Designing a minibinder against an Activator of Hsp90 ATPase homologue domain

Our target is the Activator of Hsp90 ATPase homologue 1/2-like C-terminal domain-containing protein from Pseudomonadota.

Here is its sequence: MNWSKQEMTINQTVSINASPADVYAALMTSGIFGRATNGQAEIGPNEGDAFSLFEGKVTGRHIELVPGERIVQGWRIGMWPEGAYSIVTFSLSDENGGTTLSLVHSGYPSDMEEHLVPGWHKMYWDPLAAHFAK

And here is our starting minibinder: DLDELYDELEDVLEKFAKRDGDVKLFNAFENDGFIFLTAIIPPEDKKEIEELAEKVKKAGYDVKLFMAPFKDGGKPNILVILYIRRRR

Folding the sequences together gives this model.
Amino acid sequence: MNWSKQEMTINQTVSINASPADVYAALMTSGIFGRATNGQAEIGPNEGDAFSLFEGKVTGRHIELVPGERIVQGWRIGMWPEGAYSIVTFSLSDENGGTTLSLVHSGYPSDMEEHLVPGWHKMYWDPLAAHFAK
Amino acid sequence: DLDELYDELEDVLEKFAKRDGDVKLFNAFENDGFIFLTAIIPPEDKKEIEELAEKVKKAGYDVKLFMAPFKDGGKPNILVILYIRRRR
């Protein structure tokens, strides 16, 4: 059993050409997320509900949901020990009808950072931005 | 203050781990503005964790507590996620 204070944080900001409501819906809706990312997505709609993405390679639970503004999740990769969650915050703000999306990701194993940093762009941001550019 | 609360939570959870003897996975930390904790607990600890969350809420914090079934080798354990922020 290991209690530790986590100090590593990934911070990313991306611009997406869609309203915050539409970006929120893409992150929270199985059909939209799955189409945008061309992958499996099962996403429960409520705080405490589970989600499973990318054939179960990413799973988690919703912690706090503020529609169109903020999503807080317990978030994990399937190879992590069962029960080992990191915490992810997506923050959405309107910018001239588009969205500035900010990610704060903490509590992951430190040796995962160099994979997680580009992984967020590859698996989330680039597909989402492309989805809304169509 | 979140630092003092985190130290108190750590003490309580260490006592649970010693008392029950089961292996538990804790991923817990304090960051700027929140405490985040995950654990696997046996069912007999469920009520005490709920009471702990209520005490923290009464002390003036915003608390999200989620519990879900978690089977570990056939045992009916519970996944706990606890997220605590200062009330604004």

Every structure and outcome we discuss is a model's prediction, plausible but never measured.

We begin with F29L, in the binder's first strand, where Phe29 rests against the target's Gln6, Ile87, Ser106 and Gly107. In silico, the variant's affinity is on par with the starting design. Leucine keeps only Ser106, so a smaller hydrophobic side chain seems to suffice. We keep phenylalanine.

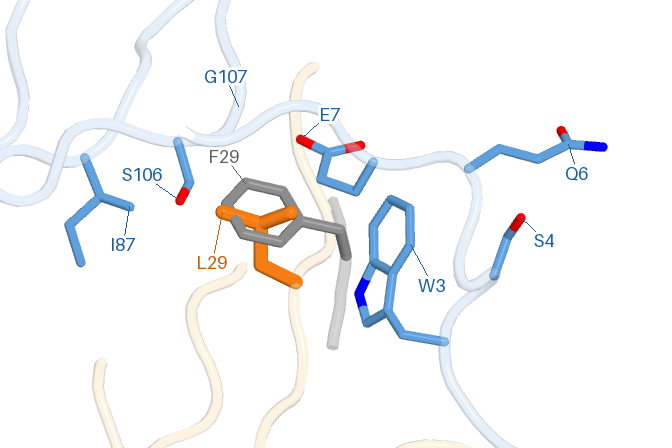
F29L near the target's Gln6, Ile87, Ser106 and Gly107, with the old side chain gray, the new one orange and target residues blue. Only one of the repeated predictions is pictured each time, with dashes for its possible hydrogen bonds; some don't hold up in repeat predictions, and the text doesn't count them.

Next is E10D, in the binder's first helix, where Glu10 leans on the target's Trp3. So here's the deal: this variant is predicted to bind about the same. The shorter aspartate still touches Trp3 and adds a hydrogen bond to it, to no evident benefit. Glu10 stays.

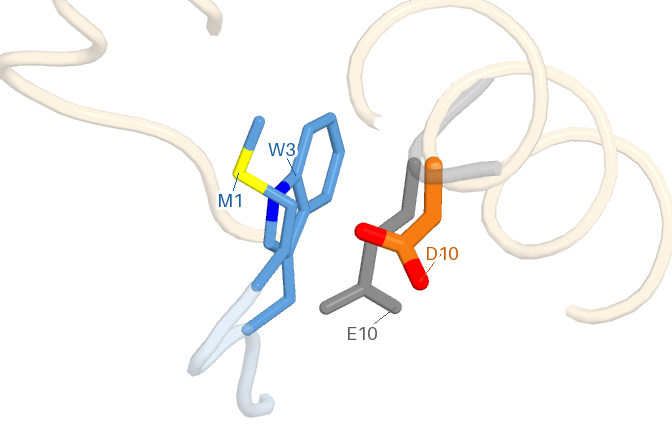
E10D beside the target's Met1 and Trp3.

Now we take E10K, F36Y and F70I together. The binder's Glu10 touches the target's Trp3, second-strand Phe36 lies on its Ile63, Tyr85, Ser86 and Ile87, and third-strand Phe70 meets its Glu82. Grafting these on improves the predicted grip, giving a new best design so far. Lys10 and Ile70 keep their predecessors' partners. Tyr36 gives up Ile63 but hydrogen-bonds to the target backbone at Tyr85 and Ser86. That hydroxyl is a tempting explanation, though the three replacements share the credit.

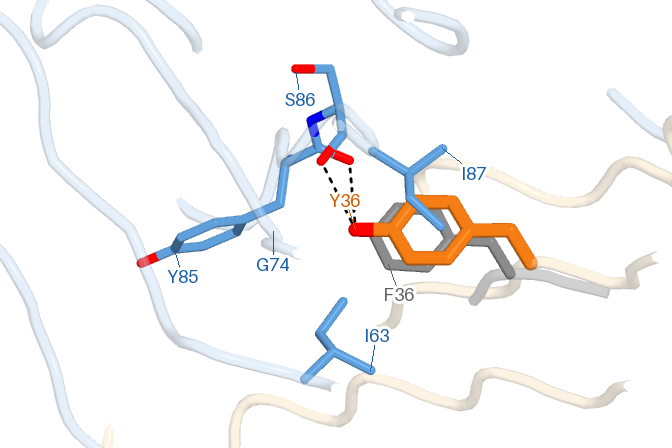
F36Y with the target's Ile63, Tyr85, Ser86 and Ile87.

R85M changes a fourth-strand arginine that forms a salt bridge with the target's Glu64 while sitting near its positive Arg70. In this variant, predicted recognition of the target equals that of the best design so far. Methionine only grazes Glu64, so losing an attraction and a repulsion may cancel out. Arginine remains.

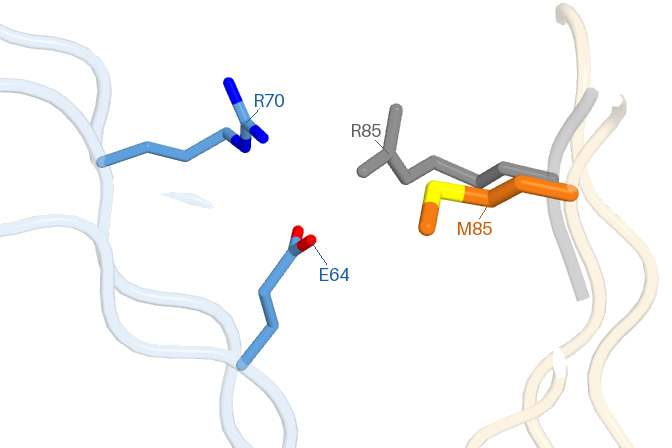
R85M near the target's Glu64 and Arg70.

The next round pairs F34Q with K71L. Second-strand Phe34 covers the target's Ile87, while third-strand Lys71 hardly reaches its Glu82. In silico, affinity declines sharply, and we drop the pair. Gln34 finds no lasting partner, Leu71 remains marginal, and the binder's Asp7 loses a salt bridge to the target's Lys5. Uncovering the greasy Ile87 is a likely cost, although neither replacement is tested alone.

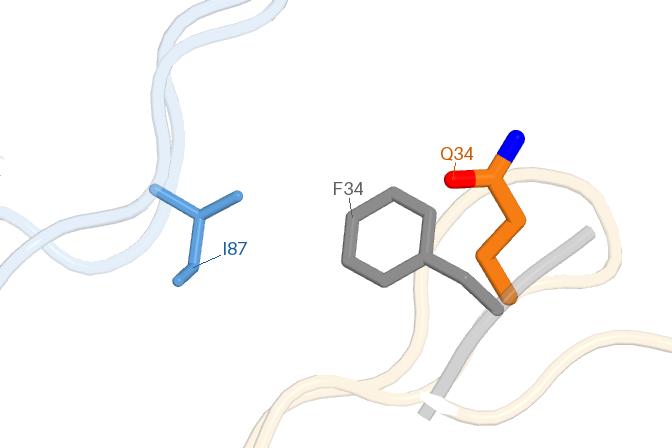
F34Q beside the target's Ile87.

Consider I70Y with Y83N. The binder's Ile70 touches the target's Glu82, and its fourth-strand Tyr83 lies across the target's Ile63, Val72 and Ile87. Here's the deal with this pair: it is expected to bind worse, so we discard it. The binder shifts, and Tyr70 touches the target's Gly83 and Tyr85, hydrogen-bonding to the Gly83 backbone. Asn83 holds nothing steadily, and is probably too small and polar for that hydrophobic patch.

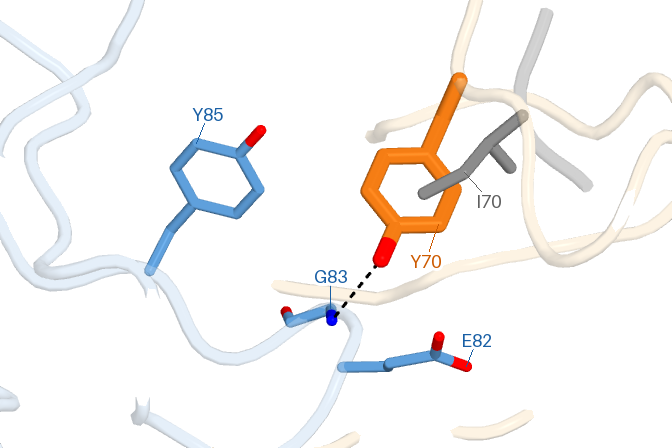
I70Y with the target's Glu82, Gly83 and Tyr85.

Y36R replaces the tyrosine that lies on the target's Tyr85, Ser86 and Ile87 and bonds to the backbone there. Grafting it onto the best design so far greatly loosens the predicted grip. The model cannot settle on a bound arrangement, so we have no contacts to read. Presumably a flexible, charged side chain suits this partly hydrophobic site poorly. Tyrosine stays.

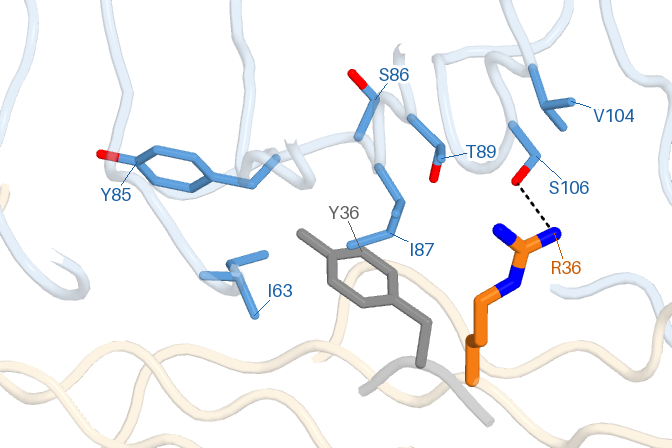
Y36R among the target's Ile63, Tyr85, Ser86 and Ile87.

Back in the first strand, we try A28L and E30D. Ala28 touches the target's Trp3, and both binder residues form backbone hydrogen bonds with its Ser4. Predicted recognition is level with the best design so far. Leu28 still meets Trp3, but both Ser4 bonds disappear. New packing of the binder's Tyr36 and Phe66 on the target's Ile63 may compensate. Neither replacement is kept.

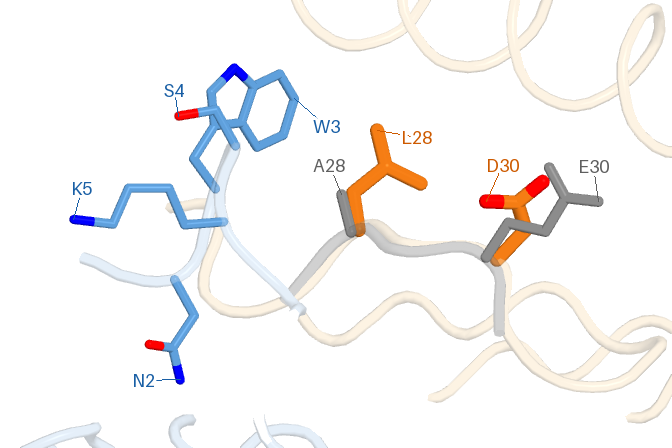
A28L and E30D along the target's Asn2, Trp3, Ser4 and Lys5.

Y36M returns to the tyrosine whose ring and hydroxyl engage the target's stretch from Tyr85 to Ile87. In silico, affinity falls below the best design so far. Methionine still touches Tyr85 and Ile87, but its side chain cannot supply those backbone hydrogen bonds. Hydrophobic contact alone apparently falls short of tyrosine, which we retain.

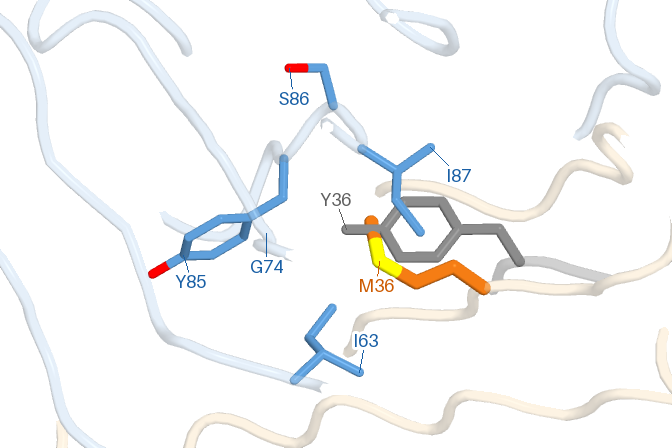
Y36M with the target's Tyr85, Ser86 and Ile87.

Then come Y6L, N27D and R85S. The binder's helical Tyr6 lies along the target's Trp3, Ser4 and Lys5, bonding to the Ser4 backbone. First-strand Asn27 hydrogen-bonds to the target backbone at Tyr85 and Gly107, and the binder's Arg85 pairs with the target's Glu64. The deal here is much weaker predicted binding, so all three go. Leu6 and Ser85 have no stable partners, and Asp27, lacking asparagine's donor group, loses its bonds. Since methionine was tolerated at binder position 85, suspicion falls mainly on the other two replacements.

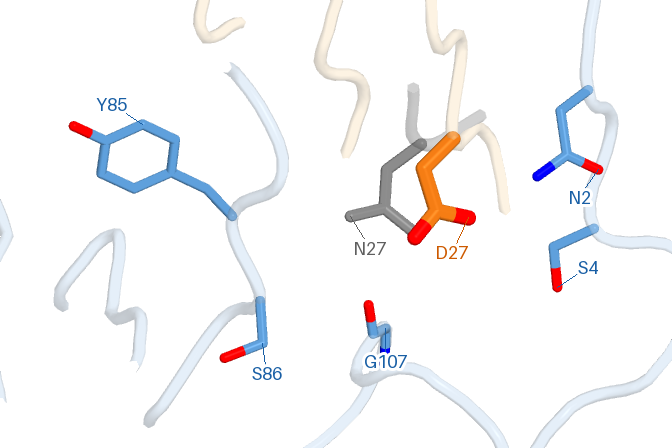
N27D near the target's Ser4, Tyr85 and Gly107.

L9V and L25I both concern the target's Trp3, which helical Leu9 brushes and first-strand Leu25 presses against. Grafting them on leaves the predicted grip unchanged. Val9 loses touch and Ile25 meets the target's Met1 instead, suggesting some latitude around this end of the target. We keep both leucines.

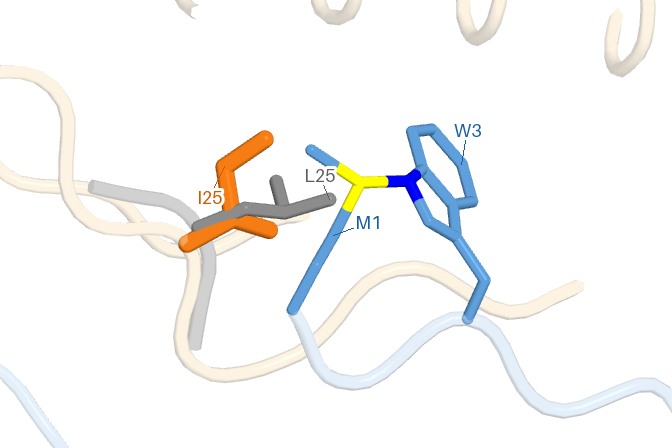
L25I beside the target's Met1 and Trp3.

Now take T38N, in the second strand, where Thr38 scarcely reaches the target's Gly83 and Tyr85. Predicted recognition improves, and this becomes the best design so far. Asn38 hydrogen-bonds to the backbone of both residues and rests against Tyr85. Its amide probably reaches groups that threonine serves poorly, and this time a single replacement earns the credit.

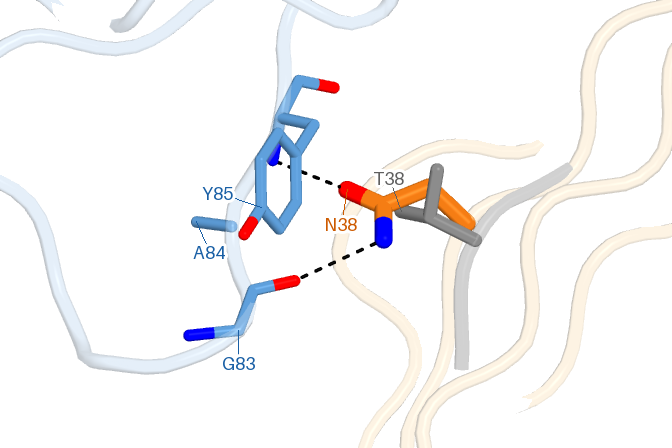
T38N with the target's Gly83, Ala84 and Tyr85.

We move to K10E, F29L and N77R. The binder's Lys10 now only skims the target's Trp3, Phe29 covers its Ile87, Ser106 and Gly107, and fourth-strand Asn77 has no regular partner. In silico, affinity matches the best design so far, which we keep. Glu10 and Arg77 make no lasting contact, while Leu29 touches the target's Glu7 and Ser106. Again, leucine seems an adequate stand-in.

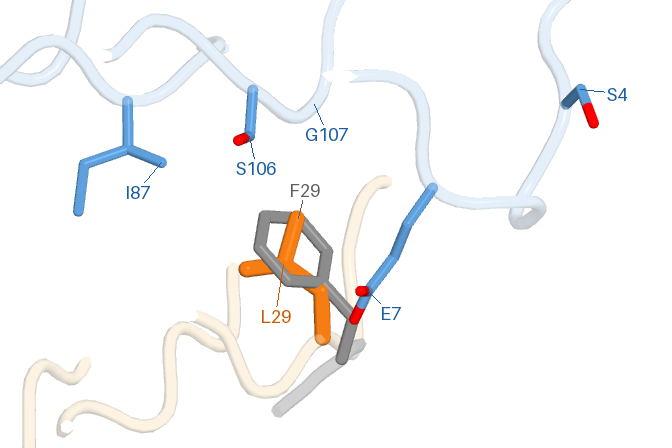
F29L near the target's Glu7, Ile87, Ser106 and Gly107.

F29K and F34V replace two binder rings that share the target's Ile87, with Phe29 also touching its Ser106 and Gly107. So here's the deal: the model expects weaker binding, and we keep both rings. Lys29 forms a salt bridge with the target's Glu7 and still touches Gly107, but Val34 holds nothing. The new charge pair apparently cannot repay the lost packing on Ile87.

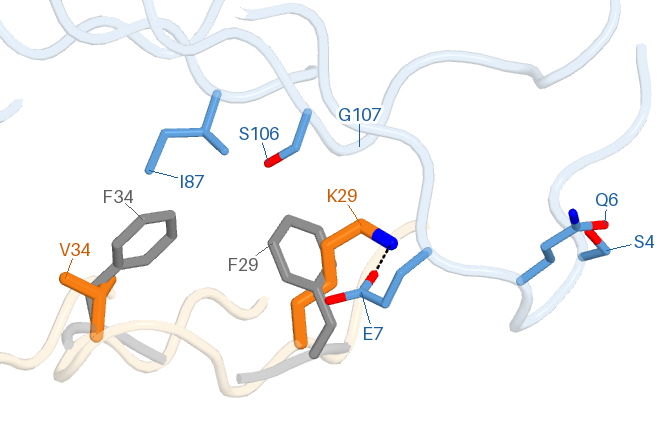
F29K and F34V with the target's Glu7, Ile87, Ser106 and Gly107.

F34Y changes only the second-strand ring that sits on the target's Ile87. Grafting it on makes no real difference to the predicted grip. Tyrosine covers Ile87 too, suggesting that the ring matters and the hydroxyl adds little. Phe34 stays.

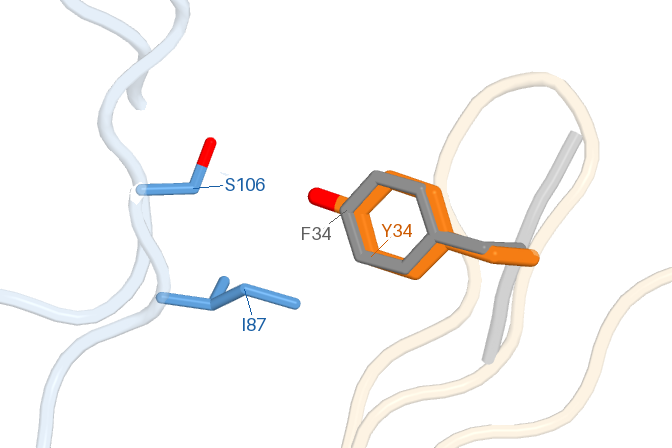
F34Y beside the target's Ile87 and Ser106.

Next we combine A28L with K71I. The binder's Ala28 touches the target's Trp3, while Lys71 has no consistent partner. Predicted recognition is improved, so we carry both forward. Leu28 brushes the target's Asn2, Trp3 and Ser4, Ile71 grazes its Glu82, and the binder's Glu30 gains a backbone hydrogen bond with the target's Lys5. These light contacts do not clearly explain the gain, and A28L previously belonged to a neutral pair.

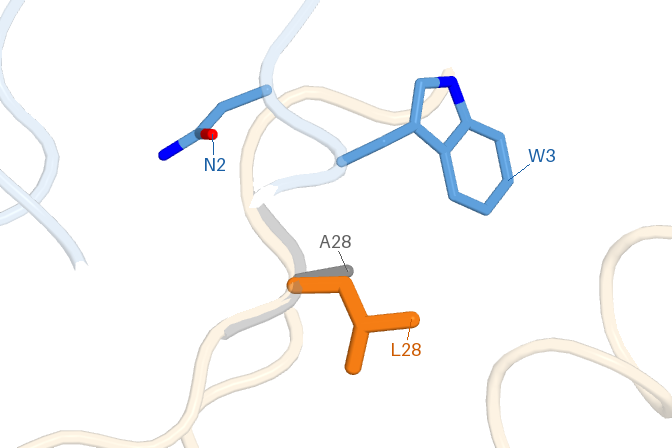
A28L beside the target's Asn2 and Trp3.

L25M and F29T both alter the first strand, where Leu25 meets the target's Trp3 and Phe29 spans its Glu7, Ile87, Ser106 and Gly107. In silico, affinity declines, and we leave the pair behind. Met25 keeps Trp3, but Thr29 loses steady contact and the binder's Glu30 loses its backbone bond. Threonine may simply be too short to fill the site.

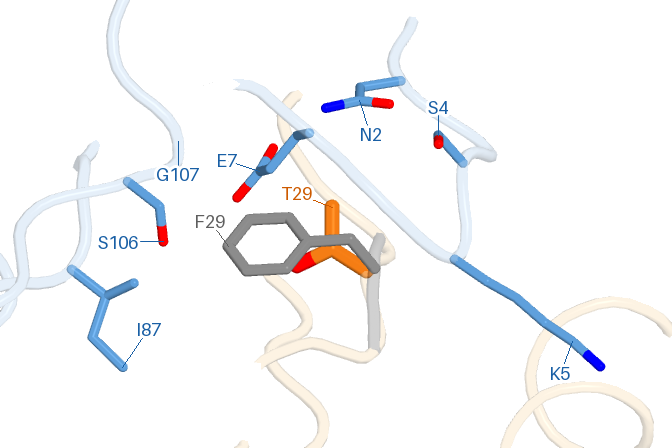
F29T near the target's Glu7, Ile87, Ser106 and Gly107.

Y36G and Y83E replace two binder tyrosines, the first on the target's Tyr85, Ser86 and Ile87, the second on its Ile63, Val72 and Ile87. The deal with this variant is far weaker predicted binding, so neither is kept. Gly36 hardly touches Ile87, while Glu83 contacts the target's Val72 and the like-charged Glu64. Lost packing, lost hydrogen bonds and repulsion probably all contribute.

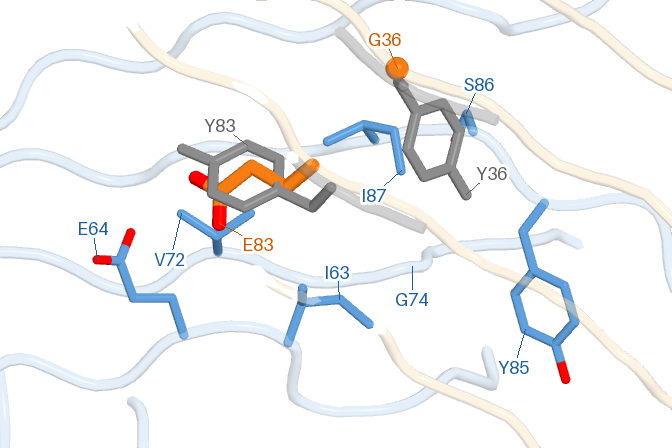
Y36G and Y83E with the target's Ile63, Glu64, Val72, Tyr85, Ser86 and Ile87.

Our best design overall carries E10K, A28L, F36Y, T38N, F70I and K71I. It is predicted to bind far better than the start, with a confidently modelled interface.

Here is its sequence: DLDELYDELKDVLEKFAKRDGDVKLFNLFENDGFIYLNAIIPPEDKKEIEELAEKVKKAGYDVKLFMAPIIDGGKPNILVILYIRRRR

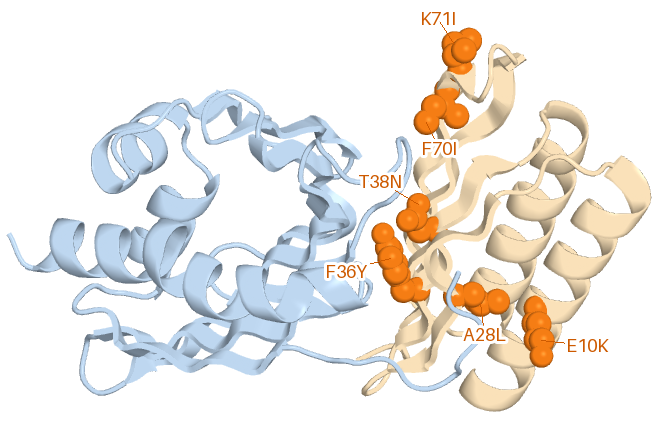
The final complex, with the target pale blue, the binder pale orange and side chains that differ from the start as orange spheres.

So what does this target want? The predictions favor large hydrophobic side chains over its Ile63, Val72 and Ile87. On the binder, that means phenylalanine or tyrosine at 34, tyrosine at 83, and phenylalanine or leucine at 29, though the evidence against smaller or more polar choices there comes from combined replacements.

They also favor neutral side chains that hydrogen-bond to the target's backbone from Gly83 to Ser86. The binder's Tyr36 and Asn38 have the clearest support, and Asn27 looks worth preserving, as does Tyr6 against the target's N-terminal stretch. Binder positions 10 and 85 appear more forgiving.

Finally, the predictions argue against arginine, methionine or glycine in place of the binder's Tyr36, against an acid at its position 83 near the target's Glu64, and against trading away cover on the target's Ile87 for a salt bridge.